Student: The target is a polymer-forming cytoskeletal protein from Paenibacillus: MAKSIDRNLNLSGLGTASGGEYRSVNIDGVGKVEGDLSCENFRVNGVATIRGSIRAAHLEVKGKMSAEGGIHAPDIQLDGDVSVYGRMTADEIHVEGLLKLRGDCEAEQFTSRGGFTINGMLNADRIDIQLYGRCRVKEIGGENIEIKKSERSLWSKLFQWLIPVFDPHLTTGLIEGDDIQLEGTKAAIVRGSRIFIGPGCIIDRAEYRTELIVHPDAKVNHRIKG

The starting design is a 91-residue minibinder: SNDKEDMRIYVNQFSISKSYLVELGLSKKQQKALIKDMKKRGKEGGEETKEEIENSDKSEEEKKELLKGLKIFLKGYKQMLKDLKKAFKKQ

Backbone model:
Amino acid sequence: MAKSIDRNLNLSGLGTASGGEYRSVNIDGVGKVEGDLSCENFRVNGVATIRGSIRAAHLEVKGKMSAEGGIHAPDIQLDGDVSVYGRMTADEIHVEGLLKLRGDCEAEQFTSRGGFTINGMLNADRIDIQLYGRCRVKEIGGENIEIKKSERSLWSKLFQWLIPVFDPHLTTGLIEGDDIQLEGTKAAIVRGSRIFIGPGCIIDRAEYRTELIVHPDAKVNHRIKG
Amino acid sequence: SNDKEDMRIYVNQFSISKSYLVELGLSKKQQKALIKDMKKRGKEGGEETKEEIENSDKSEEEKKELLKGLKIFLKGYKQMLKDLKKAFKKQ
């Protein structure tokens, strides 16, 4: 059996460190890591700059982080302003706040209650997006895909009054899946088996095998049963 | 509460809104008009939301929590306006 890693990287206040293999990485405050990281638990509570890739079992960011490489972890929880220049792979990804990803995103489950820009493909078996802001991604692929407007609340009403030009929506070139439910989505092509196109959608082409339901307030230019 | 988490999500969205507004490439005249309009919206939206809370049929304890949340929400908006104004000056 391989010898376990039993050293921790703990940065509190202002700090810098080298990459490497650790059991846990904790950054409380403002931290900078030069190189790739491998650990079991990665936690940021503050601001982190990682000049490399991160491989972990559990990754949690509260605050702001940038990673020059990719992130690979079965469990990724992002709560804040996170930028990733490589690809992201996980079993579960949870995004609150803002994610800017230059590479592809691959997971089993992707959940978002914020905004994101993915300059690549988002592939996950289950995709649950609640639109609290702008979302942009080149293509979306999955099995069960739900993109829904956030529930109306005291806070959503006030936010829309304060920022009327900021319209929570998702823009993509292609959505392909089995069961697809969309609201507030602009897409060139939506392809699937059972497709519900809800309020606020503007779709150029919907290609469906079993069922297509289009809300009266949605726009679908071409409807093709295939 | 769940309302506190929802409020926090929207407060986080102010930074995205600031970035979007900066990227619009507004002229100096348009920037000044936008800041003036957003200050007016903050005042009016805050006053109307406060009245809506106070006039609701919620308990006094619920009203207190919502008013506390409103203060936090509007503080976040004010900070975003301050940052936006700074960003416009750098252009």

How does it sit?

Tutor: The structures, and every verdict on binding, are computed rather than measured. Binder helix 1 runs past the target's Glu96, Arg113, Tyr132 and Arg134. All three binder helices meet a hydrophobic target helix bearing Leu154, Trp155, Leu158, Phe159 and Leu162. Each step makes a substitution in the parent, the best design so far.

Student: In binder helix 3, Gly69 only grazes target Trp155. For binding, is G69M an upgrade or a downgrade?

Tutor: Neither; a sideways move is predicted. Methionine rests against Trp155, but the added contact apparently brings little.

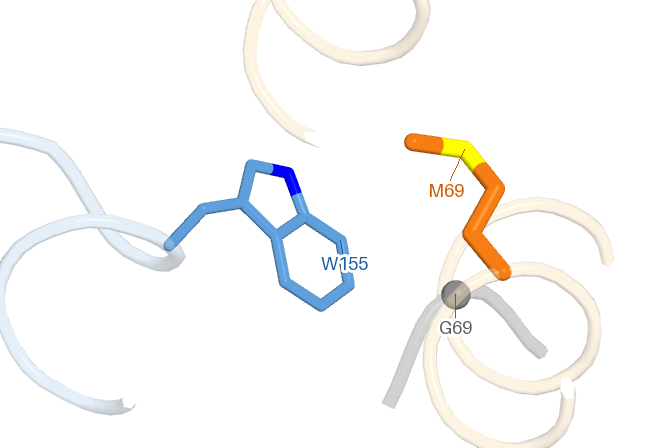
G69M beside target Trp155, with the old residue gray, the new one orange and target residues blue. These views use one predicted model apiece and draw its polar contacts as dashes; a bond that most other predictions lack is treated as absent in the text.

Student: Binder Tyr20, in helix 1, lies against target Arg134. Does binding get worse or better with Y20E?

Tutor: Far worse, the prediction says. The variant cannot be placed reliably, so its contacts are unknown. Glutamate might seem a natural partner for arginine, but this spot may need the ring's broad surface.

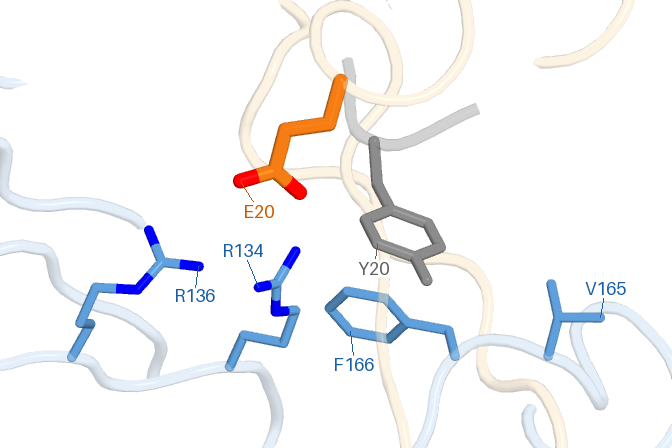
Y20E laid onto the parent's pose, with target Arg134, Arg136, Val165 and Phe166.

Student: Binder Thr49, in helix 2, touches target Leu154 and Leu158. How does T49V stack up against the parent?

Tutor: Roughly level in predicted binding. Valine meets both leucines, probably because its shape resembles threonine's. Elsewhere, binder Gln13 loses touch with target Gly114.

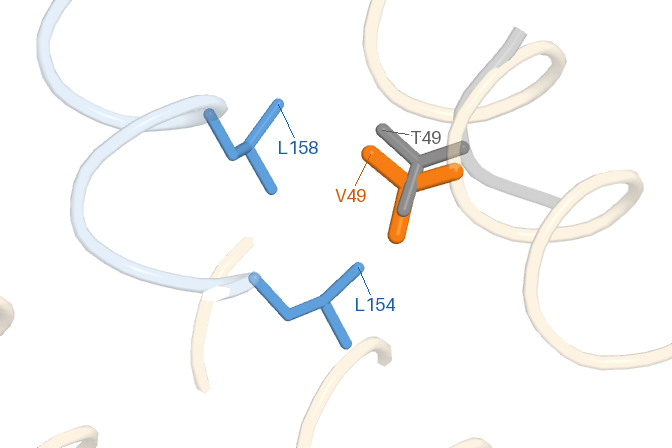
T49V with target Leu154 and Leu158.

Student: Binder Asp6, in helix 1, hydrogen-bonds to target Tyr132 and Ser153 and touches Trp155. Is D6F an upgrade or a downgrade?

Tutor: Neither, as modelled. Phenylalanine keeps only a contact with Tyr132, while binder Glu5 settles against target Arg113. The new packing may offset the lost hydrogen bonds.

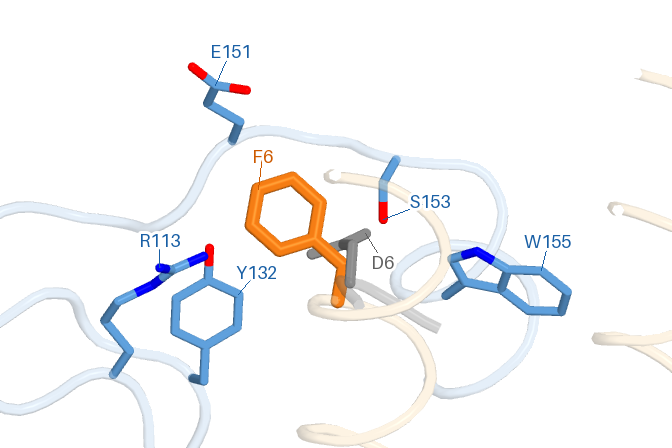
D6F with target Arg113, Tyr132, Ser153 and Trp155.

Student: Binder Tyr10, in helix 1, nestles among target Tyr132, Trp155, Ser156 and Phe159 and hydrogen-bonds to Ser150. Is binding worse or better with Y10W?

Tutor: Better, by prediction, so this becomes the parent. Tryptophan keeps those four packing partners and reaches target Pro168. The Ser150 bond goes, as do binder Gln13's contacts with target Gly97 and Gly114. The larger ring probably fills this aromatic pocket well enough to outweigh those losses.

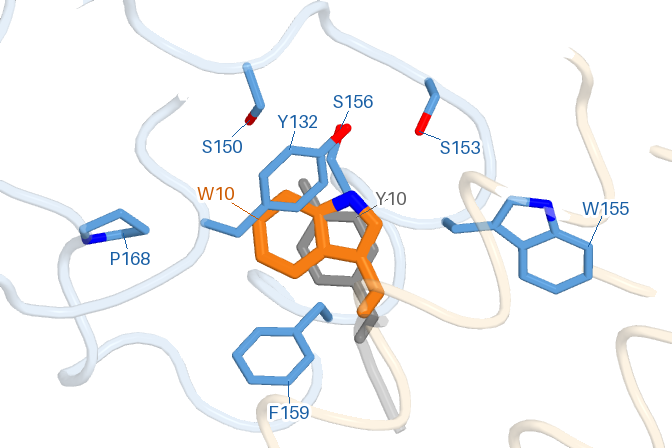
Y10W with target Tyr132, Ser150, Trp155, Phe159 and Pro168.

Student: Binder Ile16, also in helix 1, contacts target Leu98 and Phe166. How does I16N compare with the parent?

Tutor: Ahead in predicted binding, and it is carried forward with Y10W. Asparagine touches the same two residues, so the contacts don't explain the gain.

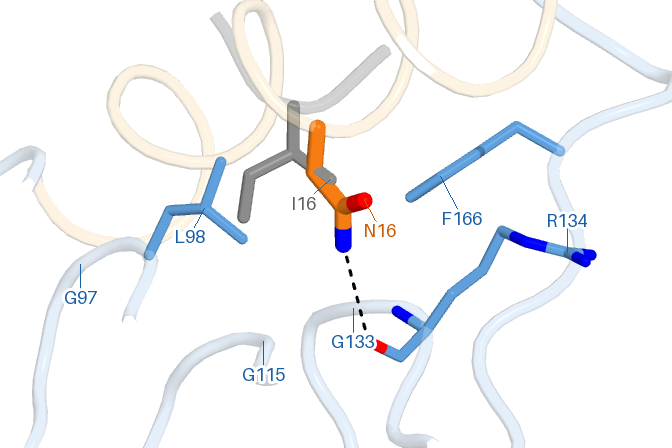
I16N with target Leu98, Arg134 and Phe166.

Student: Binder Gly42, in helix 2, hardly reaches target Leu162. Would G42F be an upgrade or a downgrade?

Tutor: It is computed to be a sideways move. Even phenylalanine only brushes Leu162. Binder Tyr77 gains a hydrogen bond to that leucine's backbone and binder Met80 meets target Ile163, without evident benefit.

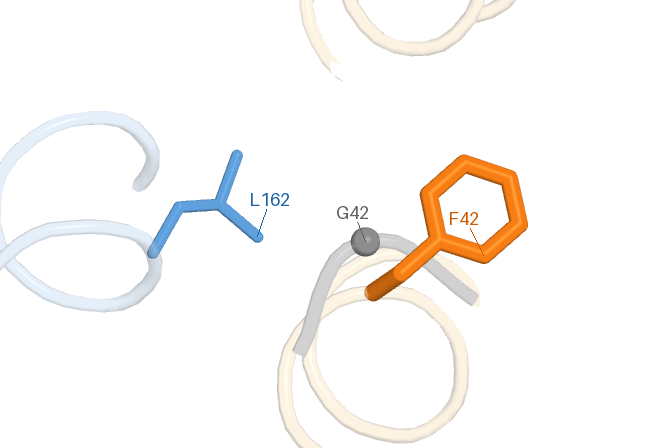
G42F beside target Leu162.

Student: Nearby, binder Glu44 skims target Trp161. Can you tell me whether binding gets worse or better with E44M?

Tutor: Most likely neither, going by the prediction. Methionine does lie against Trp161, but that contact may be too peripheral to matter.

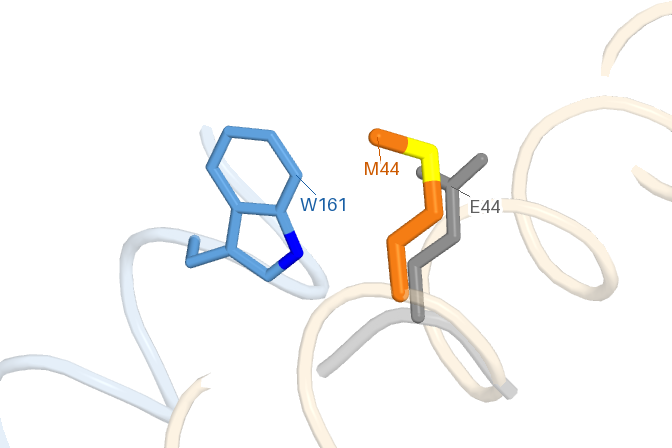
E44M beside target Trp161.

Student: Binder Gln13, in helix 1, touches target Gly114, Tyr132 and Phe159 in the current parent. How does Q13G stack up?

Tutor: About level, as modelled. Glycine retains only a glancing contact with Phe159, and binder Ser17 parts from target Ile163. This suggests the glutamine contributes little overall in this parent.

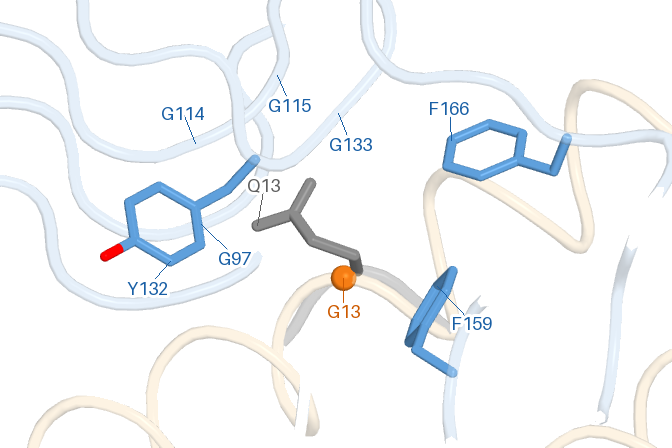
Q13G with target Gly114, Tyr132 and Phe159.

Student: Binder Ile53, in helix 2, leans on target Leu154. Is I53F an upgrade or a downgrade?

Tutor: A large predicted downgrade. Phenylalanine meets target Trp155 instead, and binder Asp3, Asp6 and Trp10 all lose their contacts with that tryptophan. The bulky ring seems to disturb how helix 1 holds it, and new contacts with target Phe166 and Lys100 don't compensate.

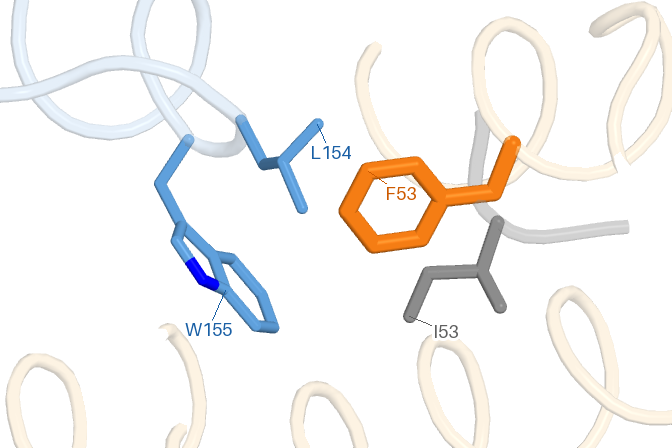
I53F with target Leu154 and Trp155.

Student: Binder Met7, in helix 1, sits against target Trp155. Does M7L make binding worse or better?

Tutor: Neither is expected. Leucine keeps that contact, so either hydrophobic side chain seems to serve. Binder Met38 picks up target Ile163, while binder Asp3 loses a backbone hydrogen bond to target Trp155.

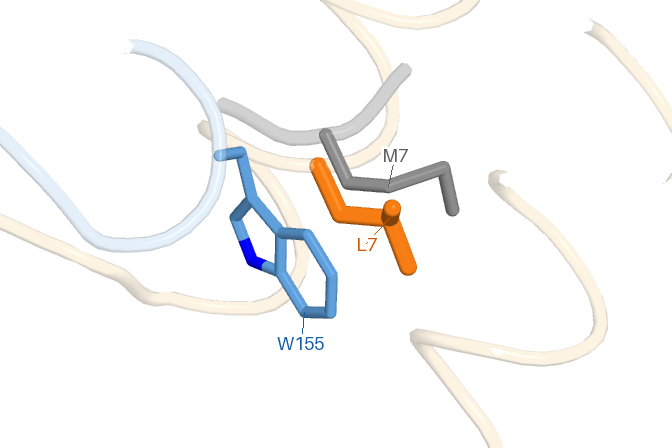
M7L beside target Trp155.

Student: Binder Ile9, in helix 1, rests on target Arg113 and Tyr132. Where does I9Y stand against the parent?

Tutor: Far behind in predicted binding. Tyrosine still touches Tyr132 but trades packing against Arg113 for a hydrogen bond to its backbone. Among other shifts, binder Glu5 loses its salt bridge to that arginine. The ring may be too large to sit as isoleucine does.

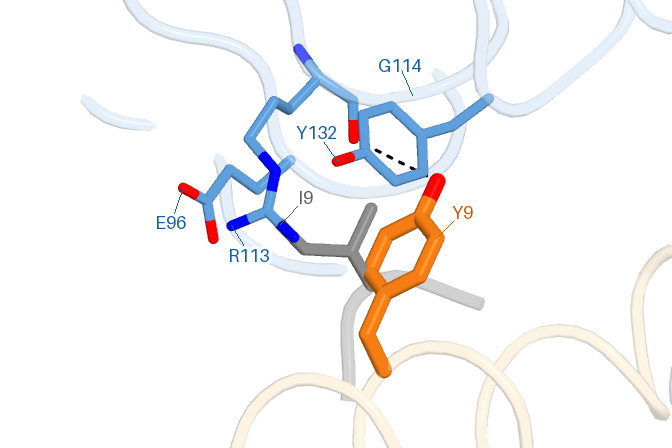
I9Y with target Glu96, Arg113, Gly114 and Tyr132.

Student: In the parent, that Glu5 in helix 1 pairs with target Arg113 and lies close to target Glu96. Is E5K an upgrade or a downgrade?

Tutor: A predicted upgrade, and the new parent. Lysine gives up Arg113 and forms a salt bridge with Glu96, so turning repulsion into attraction is the likely reason. Binder Ile9, Asn12 and Gln13 gain contacts with target Glu96, Gly80 and Gly97 respectively, though binder Asp3 and Ser17 lose contacts.

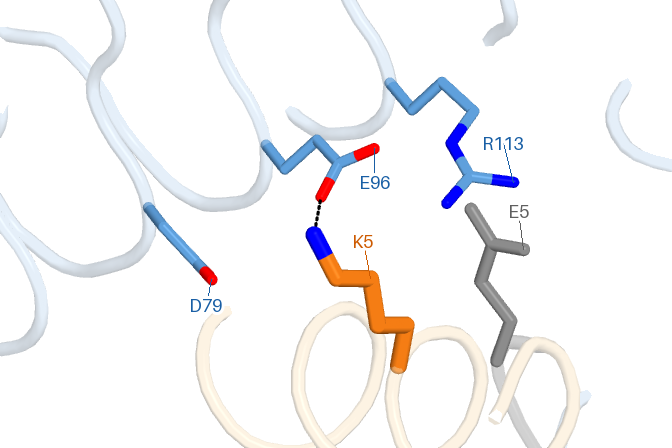
E5K with target Asp79, Glu96 and Arg113.

Student: Binder Glu52, in helix 2, forms a salt bridge with target Lys157. Does binding get worse or better with E52Q?

Tutor: Most likely neither, as computed. Glutamine only brushes target Leu154 and Lys157, and binder Gln13 loses a hydrogen bond to target Gly115's backbone. The salt bridge may be worth little, as is common when water competes for the charges.

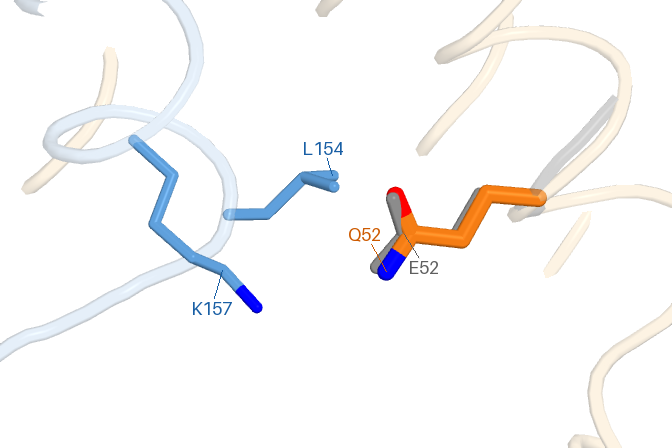
E52Q with target Leu154 and Lys157.

Student: Binder Tyr77, in helix 3, touches target Leu162 and Ile163. How does Y77R stack up against the parent?

Tutor: Behind it, by prediction. Arginine keeps Leu162 but loses Ile163, and helix 1's contacts rearrange around target Glu96. A charged side chain probably suits this hydrophobic patch less well than a ring.

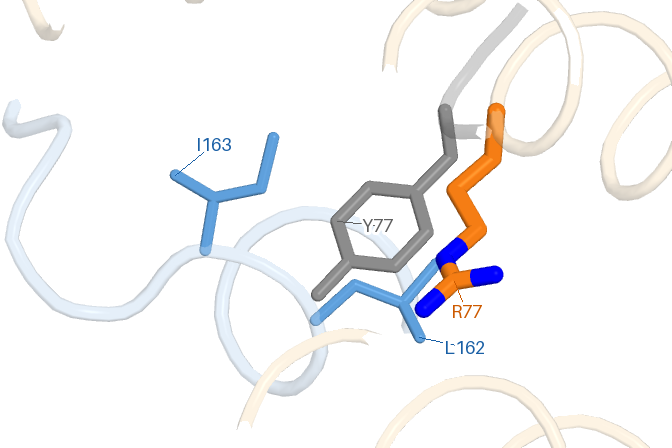
Y77R with target Leu162 and Ile163.

Student: Which design ranks best overall?

Tutor: The one carrying E5K, Y10W and I16N, predicted to bind far better than the start: SNDKKDMRIWVNQFSNSKSYLVELGLSKKQQKALIKDMKKRGKEGGEETKEEIENSDKSEEEKKELLKGLKIFLKGYKQMLKDLKKAFKKQ

Its interface is modelled with confidence. Here binder Asn16 also hydrogen-bonds to the backbone of target Arg134, which an isoleucine side chain cannot do.

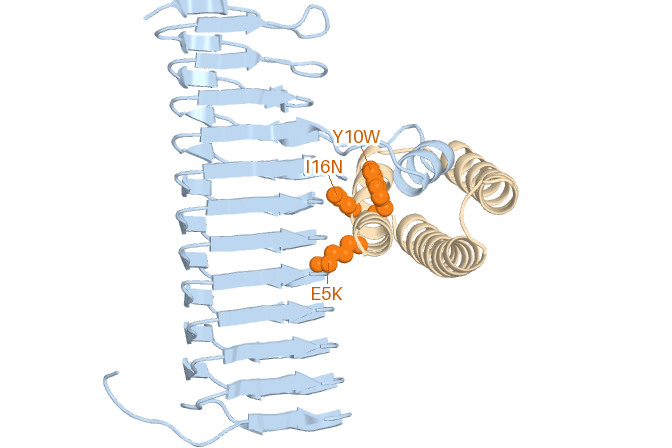
The whole final complex, target pale blue and binder pale orange, with side chains that differ from the start as orange spheres.

Student: So what does this target want from a binder?

Tutor: On binder helix 1, the predictions favor a positive charge at position 5 facing target Glu96, a compact hydrophobic side chain at 9, tryptophan in the aromatic pocket at 10, asparagine over isoleucine at 16, and tyrosine at 20 against target Arg134. Along the target's hydrophobic helix, they favor keeping binder Ile53 and Tyr77. Binder Arg41, Leu70 and Phe73 also line that helix, though no substitution tests them.

They argue against bulky rings at binder positions 9 and 53, and against swapping the tyrosines for glutamate at 20 or arginine at 77. Hydrophobic additions at 42, 44 and 69 bring no predicted gain, so an extra contact alone is a poor reason to keep a substitution.